# Shaping a nanobody against ArsD

A cysteine, the first of an adjacent pair, sits in a loop of the site considered here on Escherichia coli ArsD, the trans-acting repressor of the arsenical resistance operon. Every structure and outcome below is computed, and none comes from measurement.

Target sequence: MKMLTVFDPAMCCSTGVCGSDVDQVLVNFSADVQWLKGRGVQIERYNLAHEPMSFVENEKAKAFLEASGAEGLPLLLLDGETVMAGRYPKRAELARWFGIPLEKVGLASTSCCGGKTSCC

Starting nanobody: QVQLVESGGGMVQPGGSLRLSCAASGFPVINYLMSWVRRAPGKGPEWVSTILPNSDETNYADSVKGRFTISRDNAKNTLYLQMNSLKPEDTALYYCAAVPQKGGGFHWGQGTQVTVSS

Computed backbone of the complex, before any changes:
Amino acid sequence: MKMLTVFDPAMCCSTGVCGSDVDQVLVNFSADVQWLKGRGVQIERYNLAHEPMSFVENEKAKAFLEASGAEGLPLLLLDGETVMAGRYPKRAELARWFGIPLEKVGLASTSCCGGKTSCC
Amino acid sequence: QVQLVESGGGMVQPGGSLRLSCAASGFPVINYLMSWVRRAPGKGPEWVSTILPNSDETNYADSVKGRFTISRDNAKNTLYLQMNSLKPEDTALYYCAAVPQKGGGFHWGQGTQVTVSS
Repeated sequence: MKMLTVFDPAMCCSTGVCGSDVDQVLVNFSADVQWLKGRGVQIERYNLAHEPMSFVENEKAKAFLEASGAEGLPLLLLDGETVMAGRYPKRAELARWFGIPLEKVGLASTSCCGGKTSCC
Repeated sequence: QVQLVESGGGMVQPGGSLRLSCAASGFPVINYLMSWVRRAPGKGPEWVSTILPNSDETNYADSVKGRFTISRDNAKNTLYLQMNSLKPEDTALYYCAAVPQKGGGFHWGQGTQVTVSS
């Protein structure tokens, strides 16, 4: 199974919830990370505020900071190769990277559930 | 041209206090994510504290919360670490680090030694 390494920008925590503040993109990504970990995927995340030396010790992350600065984060590496920078992937993108079939959420495309039908 | 110089280390007894300074040149400290990192003998680097750019937001490792305070003085372009209630476990070489926000190098200095012992 491939390994995902995530270099997060500086933040209070990586979950997207920090005191009363909520970053929904980070909440969604943290949930997707847990979904992948439940499937046995190896994932490492590093927060620049808490783990700046990890950015220096990884040659890709160090070069990225030198080129783009912290404003260019997040940086994502798949088996050590850059696959995304500047945003977090959606669940569908993660599924593609790991070869995981992505099933439709809810039900098939039988549009039968709705207000006129009080959908199921 | 960019330089970070740490100072204020020394020997102190358990329970004592020290204030570390990190004088920066070549960039304004308020515009950078600034961190203190320490390296104990025979150990890898350990993050201690961070102050965010253009903000008063600070973060601390659990091992130092309540004892250490990070701050900066923009007029002197200097980062500080106030260390109180020092323990032998705090013995380490302390570095400050600067993370560029729009590109440029990741910078750190040579460090200043803190030794806590009887």

Numbering is sequential along each chain and follows no antibody scheme. Besides the loop carrying Cys12, the target's site includes a largely hydrophobic stretch from Leu48 to Val56 and a mostly helical one from Leu65 to Gly72. The nanobody meets the first stretch with its framework and all three binding loops (CDRs), and the second with CDR3. The starting design is the first running best, and all mutations are in the binder.

## 1. Gln101Leu and Gly104Asn

In CDR3, Gln101 forms backbone hydrogen bonds with target Ala70 and Glu71, and Gly104 does so with Glu66. The pair is probably disfavored by the calculation and is dropped. The variant cannot be placed reliably on the target, so no contacts explain the result.

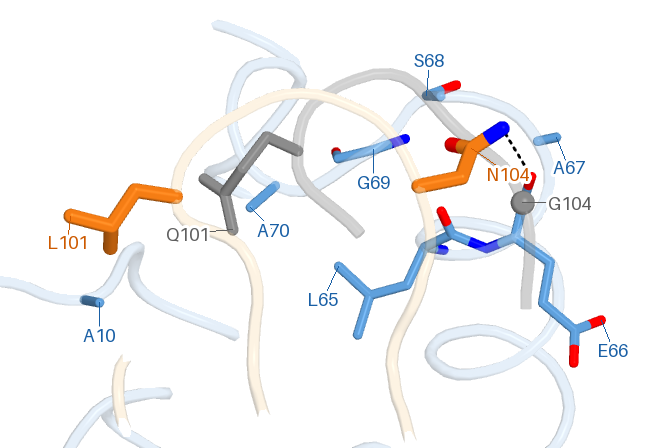
Gln101Leu and Gly104Asn near target Leu65 to Ala70, with old side chains gray, new ones orange and target residues blue. Throughout, dashed lines are the polar contacts of just the one model drawn; the text counts only contacts that most of the models share.

## 2. Gly103Arg

Gly103 in CDR3 only grazes target Leu65 to Gly69. Predicted binding is improved, and this variant becomes the running best. Arg103 lies against target Ala67 and Ser68 without a salt bridge, so in this loop its long side chain probably helps by covering more surface.

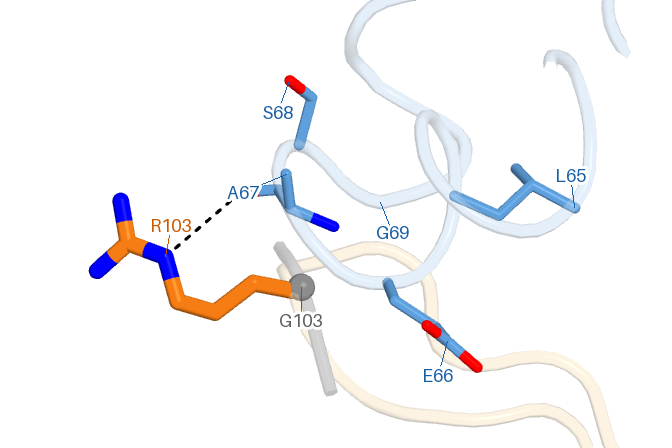
Gly103Arg beside target Leu65 to Gly69.

## 3. Gln101His

Gln101 holds target Ala70 and Glu71 through its backbone. Histidine leaves predicted binding about unchanged and is not kept. It preserves those bonds and adds a hydrogen bond to Glu71, but binder Lys102 loses its salt bridge to that glutamate. Gain and loss may cancel.

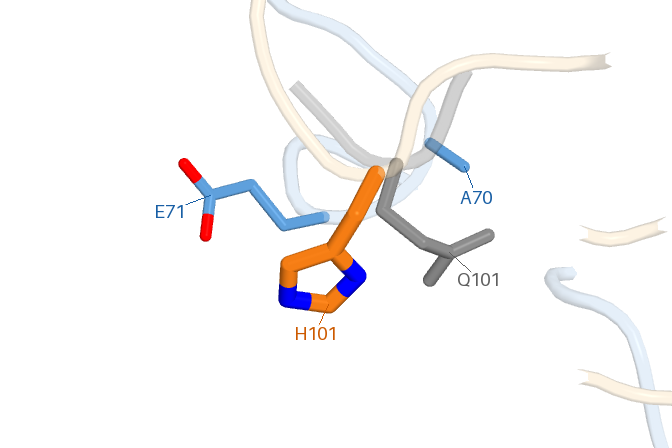
Gln101His with target Ala70 and Glu71.

## 4. Arg103Asn

Arg103 rests on target Ala67 and Ser68. The asparagine variant scores below the running best, so arginine stays. Asn103 merely brushes target Glu66 and Ala67, while the binder loses the backbone bonds of Gln101 and the salt bridge of Lys102. This suggests that the neighboring part of CDR3 shifts, and that new CDR2 contacts with target Cys12, Cys13 and Ala49 do not compensate.

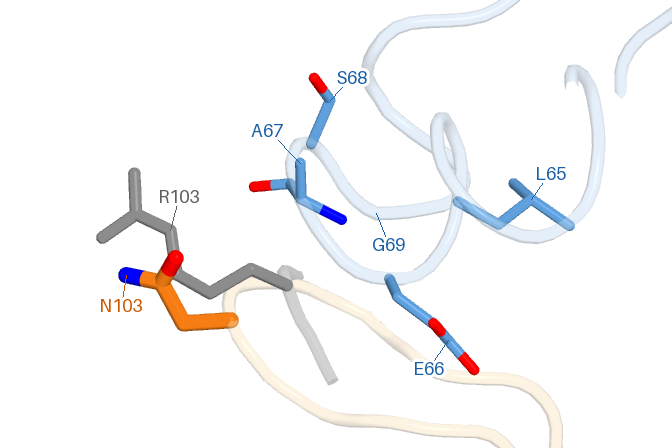
Arg103Asn alongside target Leu65 to Gly69.

## 5. Lys102Ser and Phe106Val

In CDR3, Lys102 pairs with target Glu71, and Phe106 sits against Pro52 and Val56. The mutations are predicted to be tolerated, with no gain, and are not carried forward. Ser102 gives up the salt bridge, and Val106 touches target Val56 and Leu65. New contacts from binder Leu33 and Trp47 to target Ala49 may offset the losses.

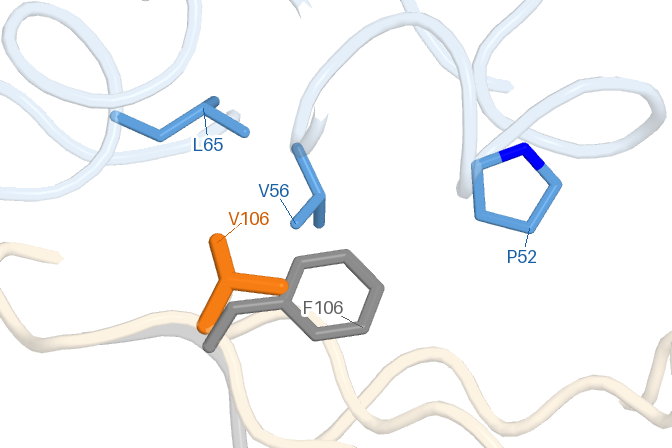
Phe106Val with target Pro52, Val56 and Leu65.

## 6. Tyr32Arg and Arg103Gly

Tyr32 in CDR1 has no lasting contact with ArsD, while Arg103 covers target Ala67 and Ser68. Together the mutations are expected to hurt, and the running best stands. Arg32 finds no partner. Gly103 makes a backbone bond to target Glu66, but binder Pro100 loses its own to Ala70. Removing the arginine at 103 may contribute, though an effect of position 32 cannot be excluded.

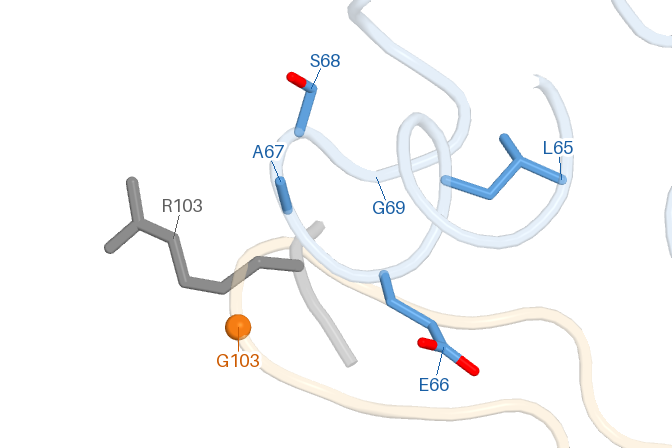
Arg103Gly next to target Leu65 to Gly69.

## 7. Thr50Ile and Gly104His

Thr50 in CDR2 touches target Ala49 and hydrogen-bonds to its backbone, and Gly104 bonds to the backbone of Glu66. Predicted binding is greatly reduced, and both mutations are discarded. No dependable model of the complex emerges. Isoleucine lacks threonine's hydroxyl, and a side chain at 104 may crowd the target helix. The latter would also fit variant 1, but neither mutation is tested alone.

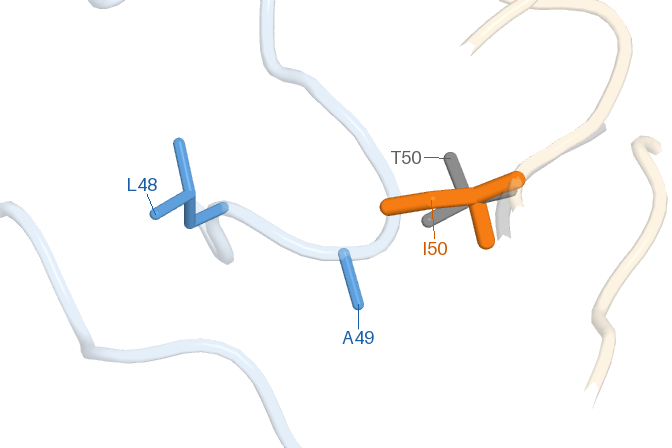
Thr50Ile beside target Leu48 and Ala49.

## 8. Ile30Leu and Asn59Leu

Ile30 in CDR1 makes no persistent contact, whereas Asn59 in CDR2 touches and hydrogen-bonds to target His50. The calculation favors this variant, which becomes the running best. Leu30 remains out of contact, Leu59 meets target Cys12, and binder Leu33 gains contact with Ala10. Leucine suits the fairly nonpolar cysteine side chain, a plausible source of the gain, although the credit belongs to the pair.

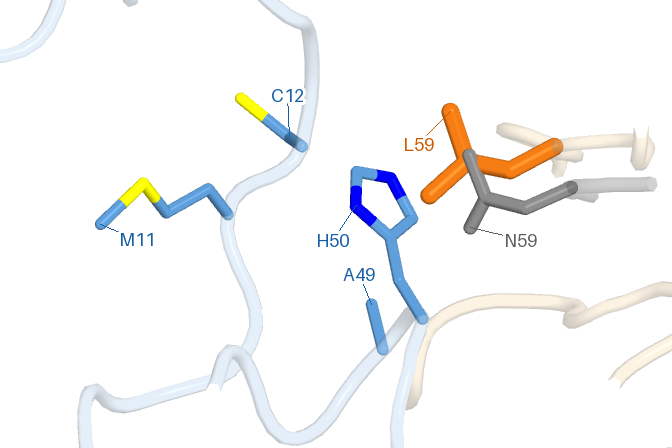
Asn59Leu among target Met11, Cys12, Ala49 and His50.

## 9. Gln101His and Phe106Leu

Gln101 bonds to the backbone of target Ala70 and Glu71, and Phe106 now nestles among Leu48, Pro52, Phe55, Val56 and Leu65. The combination is predicted to be damaging and is set aside. His101 retains the backbone bonds, but Leu106 reaches only Val56, and binder Trp108 leaves target Met53. Since histidine alone is neutral in variant 3, the lost ring is the likelier cause. Valine's tolerance in variant 5 suggests that this cost depends on the surrounding sequence.

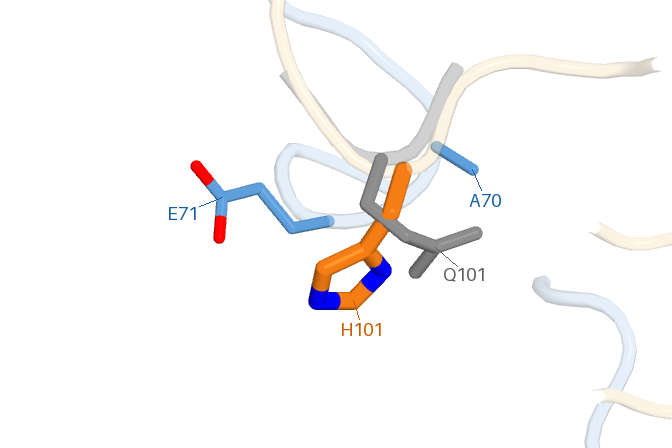
Gln101His next to target Ala70 and Glu71.

## 10. Asn54Tyr

Asn54 in CDR2 has no regular partner on the target. The variant scores level with the running best, which is retained. Tyr54 finds no partner either, so this position probably lies too far from ArsD for the larger side chain to matter.

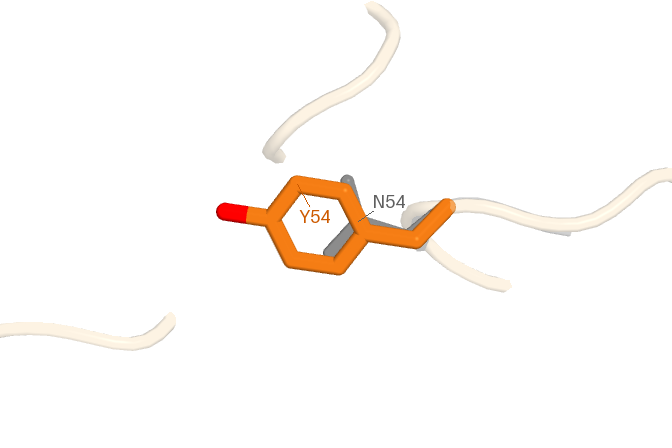
Asn54Tyr, with no target residue near enough to draw.

## 11. Leu52Ile and Phe106Tyr

Leu52 in CDR2 skims target Ala10 and Ala49, while Phe106 occupies the hydrophobic patch that includes Phe55. Predicted binding is reduced, and neither mutation is kept. Ile52 settles against Ala10. Tyr106 keeps most of the patch but loses Phe55, and binder Val37 parts from target Met53. A hydroxyl may be poorly suited to these nonpolar surroundings, though the branched isoleucine could also be responsible.

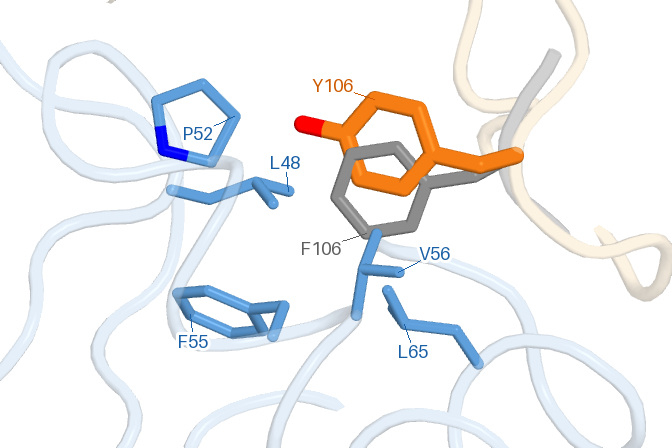
Phe106Tyr among target Leu48, Pro52, Phe55, Val56 and Leu65.

## 12. Pro100Gly and Arg103Gly

Pro100 in CDR3 shares a backbone hydrogen bond with target Ala70, and Arg103 leans on Ala67 and Ser68. This variant scores slightly above the running best and replaces it. Gly100 keeps the bond, Gly103 makes only glancing contact, and binder Val99 now reaches target Leu65. Because Arg103Gly also appears in the disfavored variant 6, its effect seems to depend on context. Without the rigid proline, the loop may seat itself well enough to do without arginine.

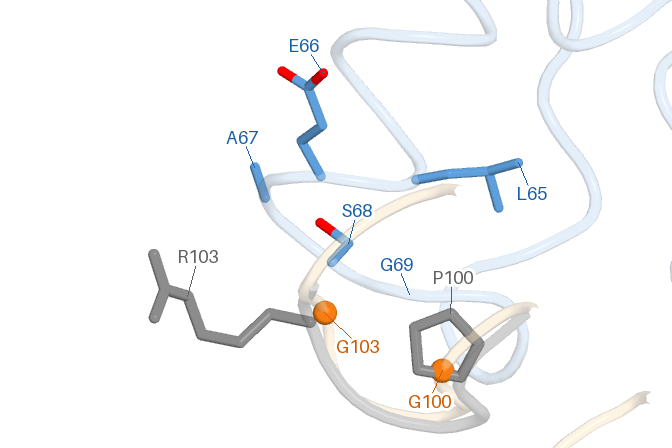
Pro100Gly and Arg103Gly with target Leu65 to Gly69.

## 13. Ser35Val and Gln101Met

Ser35 in CDR1 lightly touches target Ala49. Gln101 lies against Glu71 and bonds to the backbone there and at Ala70. The pair is predicted to be advantageous and joins the running best. Val35 just reaches target Pro52, while Met101 keeps the backbone bonds and rests on both Ala70 and Glu71. Binder Phe106 loses contact with Leu48. Both mutations put nonpolar side chains near nonpolar parts of the target, which may explain the gain, but their shares are unknown.

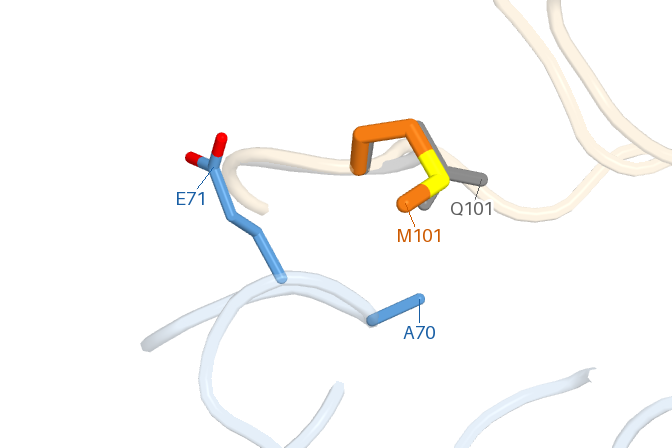
Gln101Met beside target Ala70 and Glu71.

## 14. Lys102Tyr and Gly105Lys

Lys102 forms the salt bridge with target Glu71, and Gly105 makes a backbone hydrogen bond with Leu65. The calculation strongly disfavors this variant, and the running best is unchanged. Tyr102 touches Glu71 without pairing charges. Lys105 loses the Leu65 bond and scarcely meets Glu66, and neighboring Phe106 comes away from target Pro52 and Phe55. As variant 5 tolerates losing the salt bridge, distortion of the loop at 105 is the more likely cause.

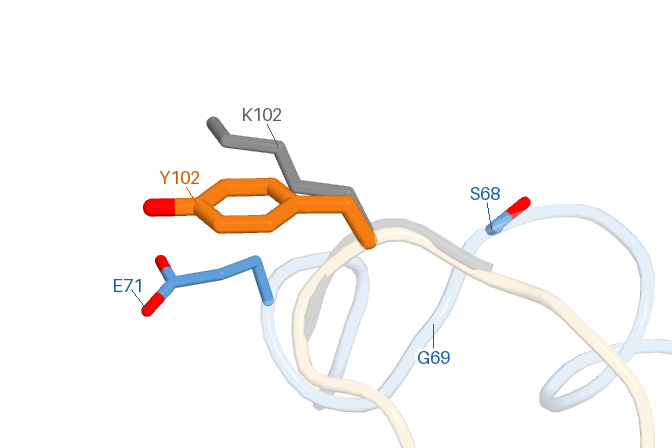
Lys102Tyr near target Ser68, Gly69 and Glu71.

## 15. Leu59His and Gly100Ser

In the running best, Leu59 has only faint contact with target Met11, Cys12, Ala49 and His50, and Gly100 bonds to the backbone of Ala70. Predicted binding is essentially unchanged, so the mutations are not adopted. His59 fits against Cys12, Ala49 and His50 and hydrogen-bonds to His50, while Ser100 preserves the backbone bond. These gains may be balanced by binder Leu33 and Val99 slipping off target Ala10 and Leu65, respectively.

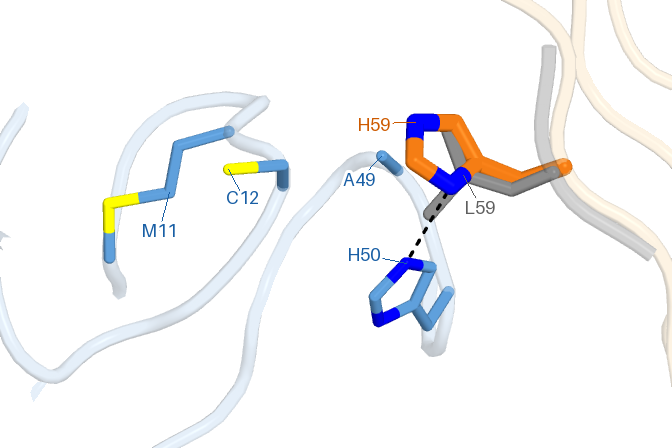
Leu59His with target Met11, Cys12, Ala49 and His50.

## The final design and what ArsD asks of a binder

The overall best is variant 13, which carries Ile30Leu, Ser35Val, Asn59Leu, Pro100Gly and Gln101Met, with position 103 back at glycine. Its predicted binding is greatly improved over the start, and its interface is modelled with confidence.

Final sequence: QVQLVESGGGMVQPGGSLRLSCAASGFPVLNYLMVWVRRAPGKGPEWVSTILPNSDETLYADSVKGRFTISRDNAKNTLYLQMNSLKPEDTALYYCAAVGMKGGGFHWGQGTQVTVSS

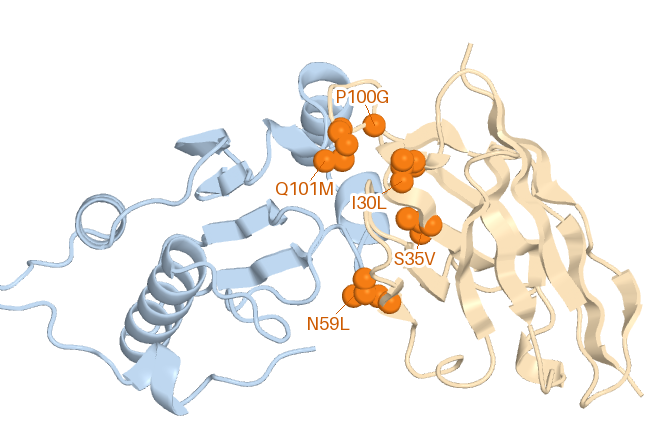
The whole final complex, with ArsD pale blue, the nanobody pale orange and side chains that differ from the start as orange spheres.

The predictions favor a CDR3 that grips the target backbone, with binder positions 100 and 101 bonding to Ala70 and Glu71, and glycines 104 and 105 to Glu66 and Leu65. Methionine suits 101, at least alongside Val35. Lys102 complements target Glu71 but appears replaceable. Arginine at 103 is expected to help when 100 is proline, whereas glycine serves when 100 is also glycine.

They also favor nonpolar cover for the rest of the site. Binder Phe106 sits among target Pro52, Phe55, Val56 and Leu65, framework Val37, Pro45 and Trp108 surround Met53, and Trp47 lies over His50 and Pro52. Binder Leu33 and Leu52 meet target Ala10, Thr50 supplies a hydrogen bond to Ala49, and either leucine or histidine fits position 59 near Cys12.

The changes to avoid, by these predictions, are asparagine at 103, larger residues at 104 or 105, and possibly loss of the Thr50 hydroxyl or replacement of Phe106 with leucine or tyrosine. All but the first of these cautions rest on paired mutations and remain inferences.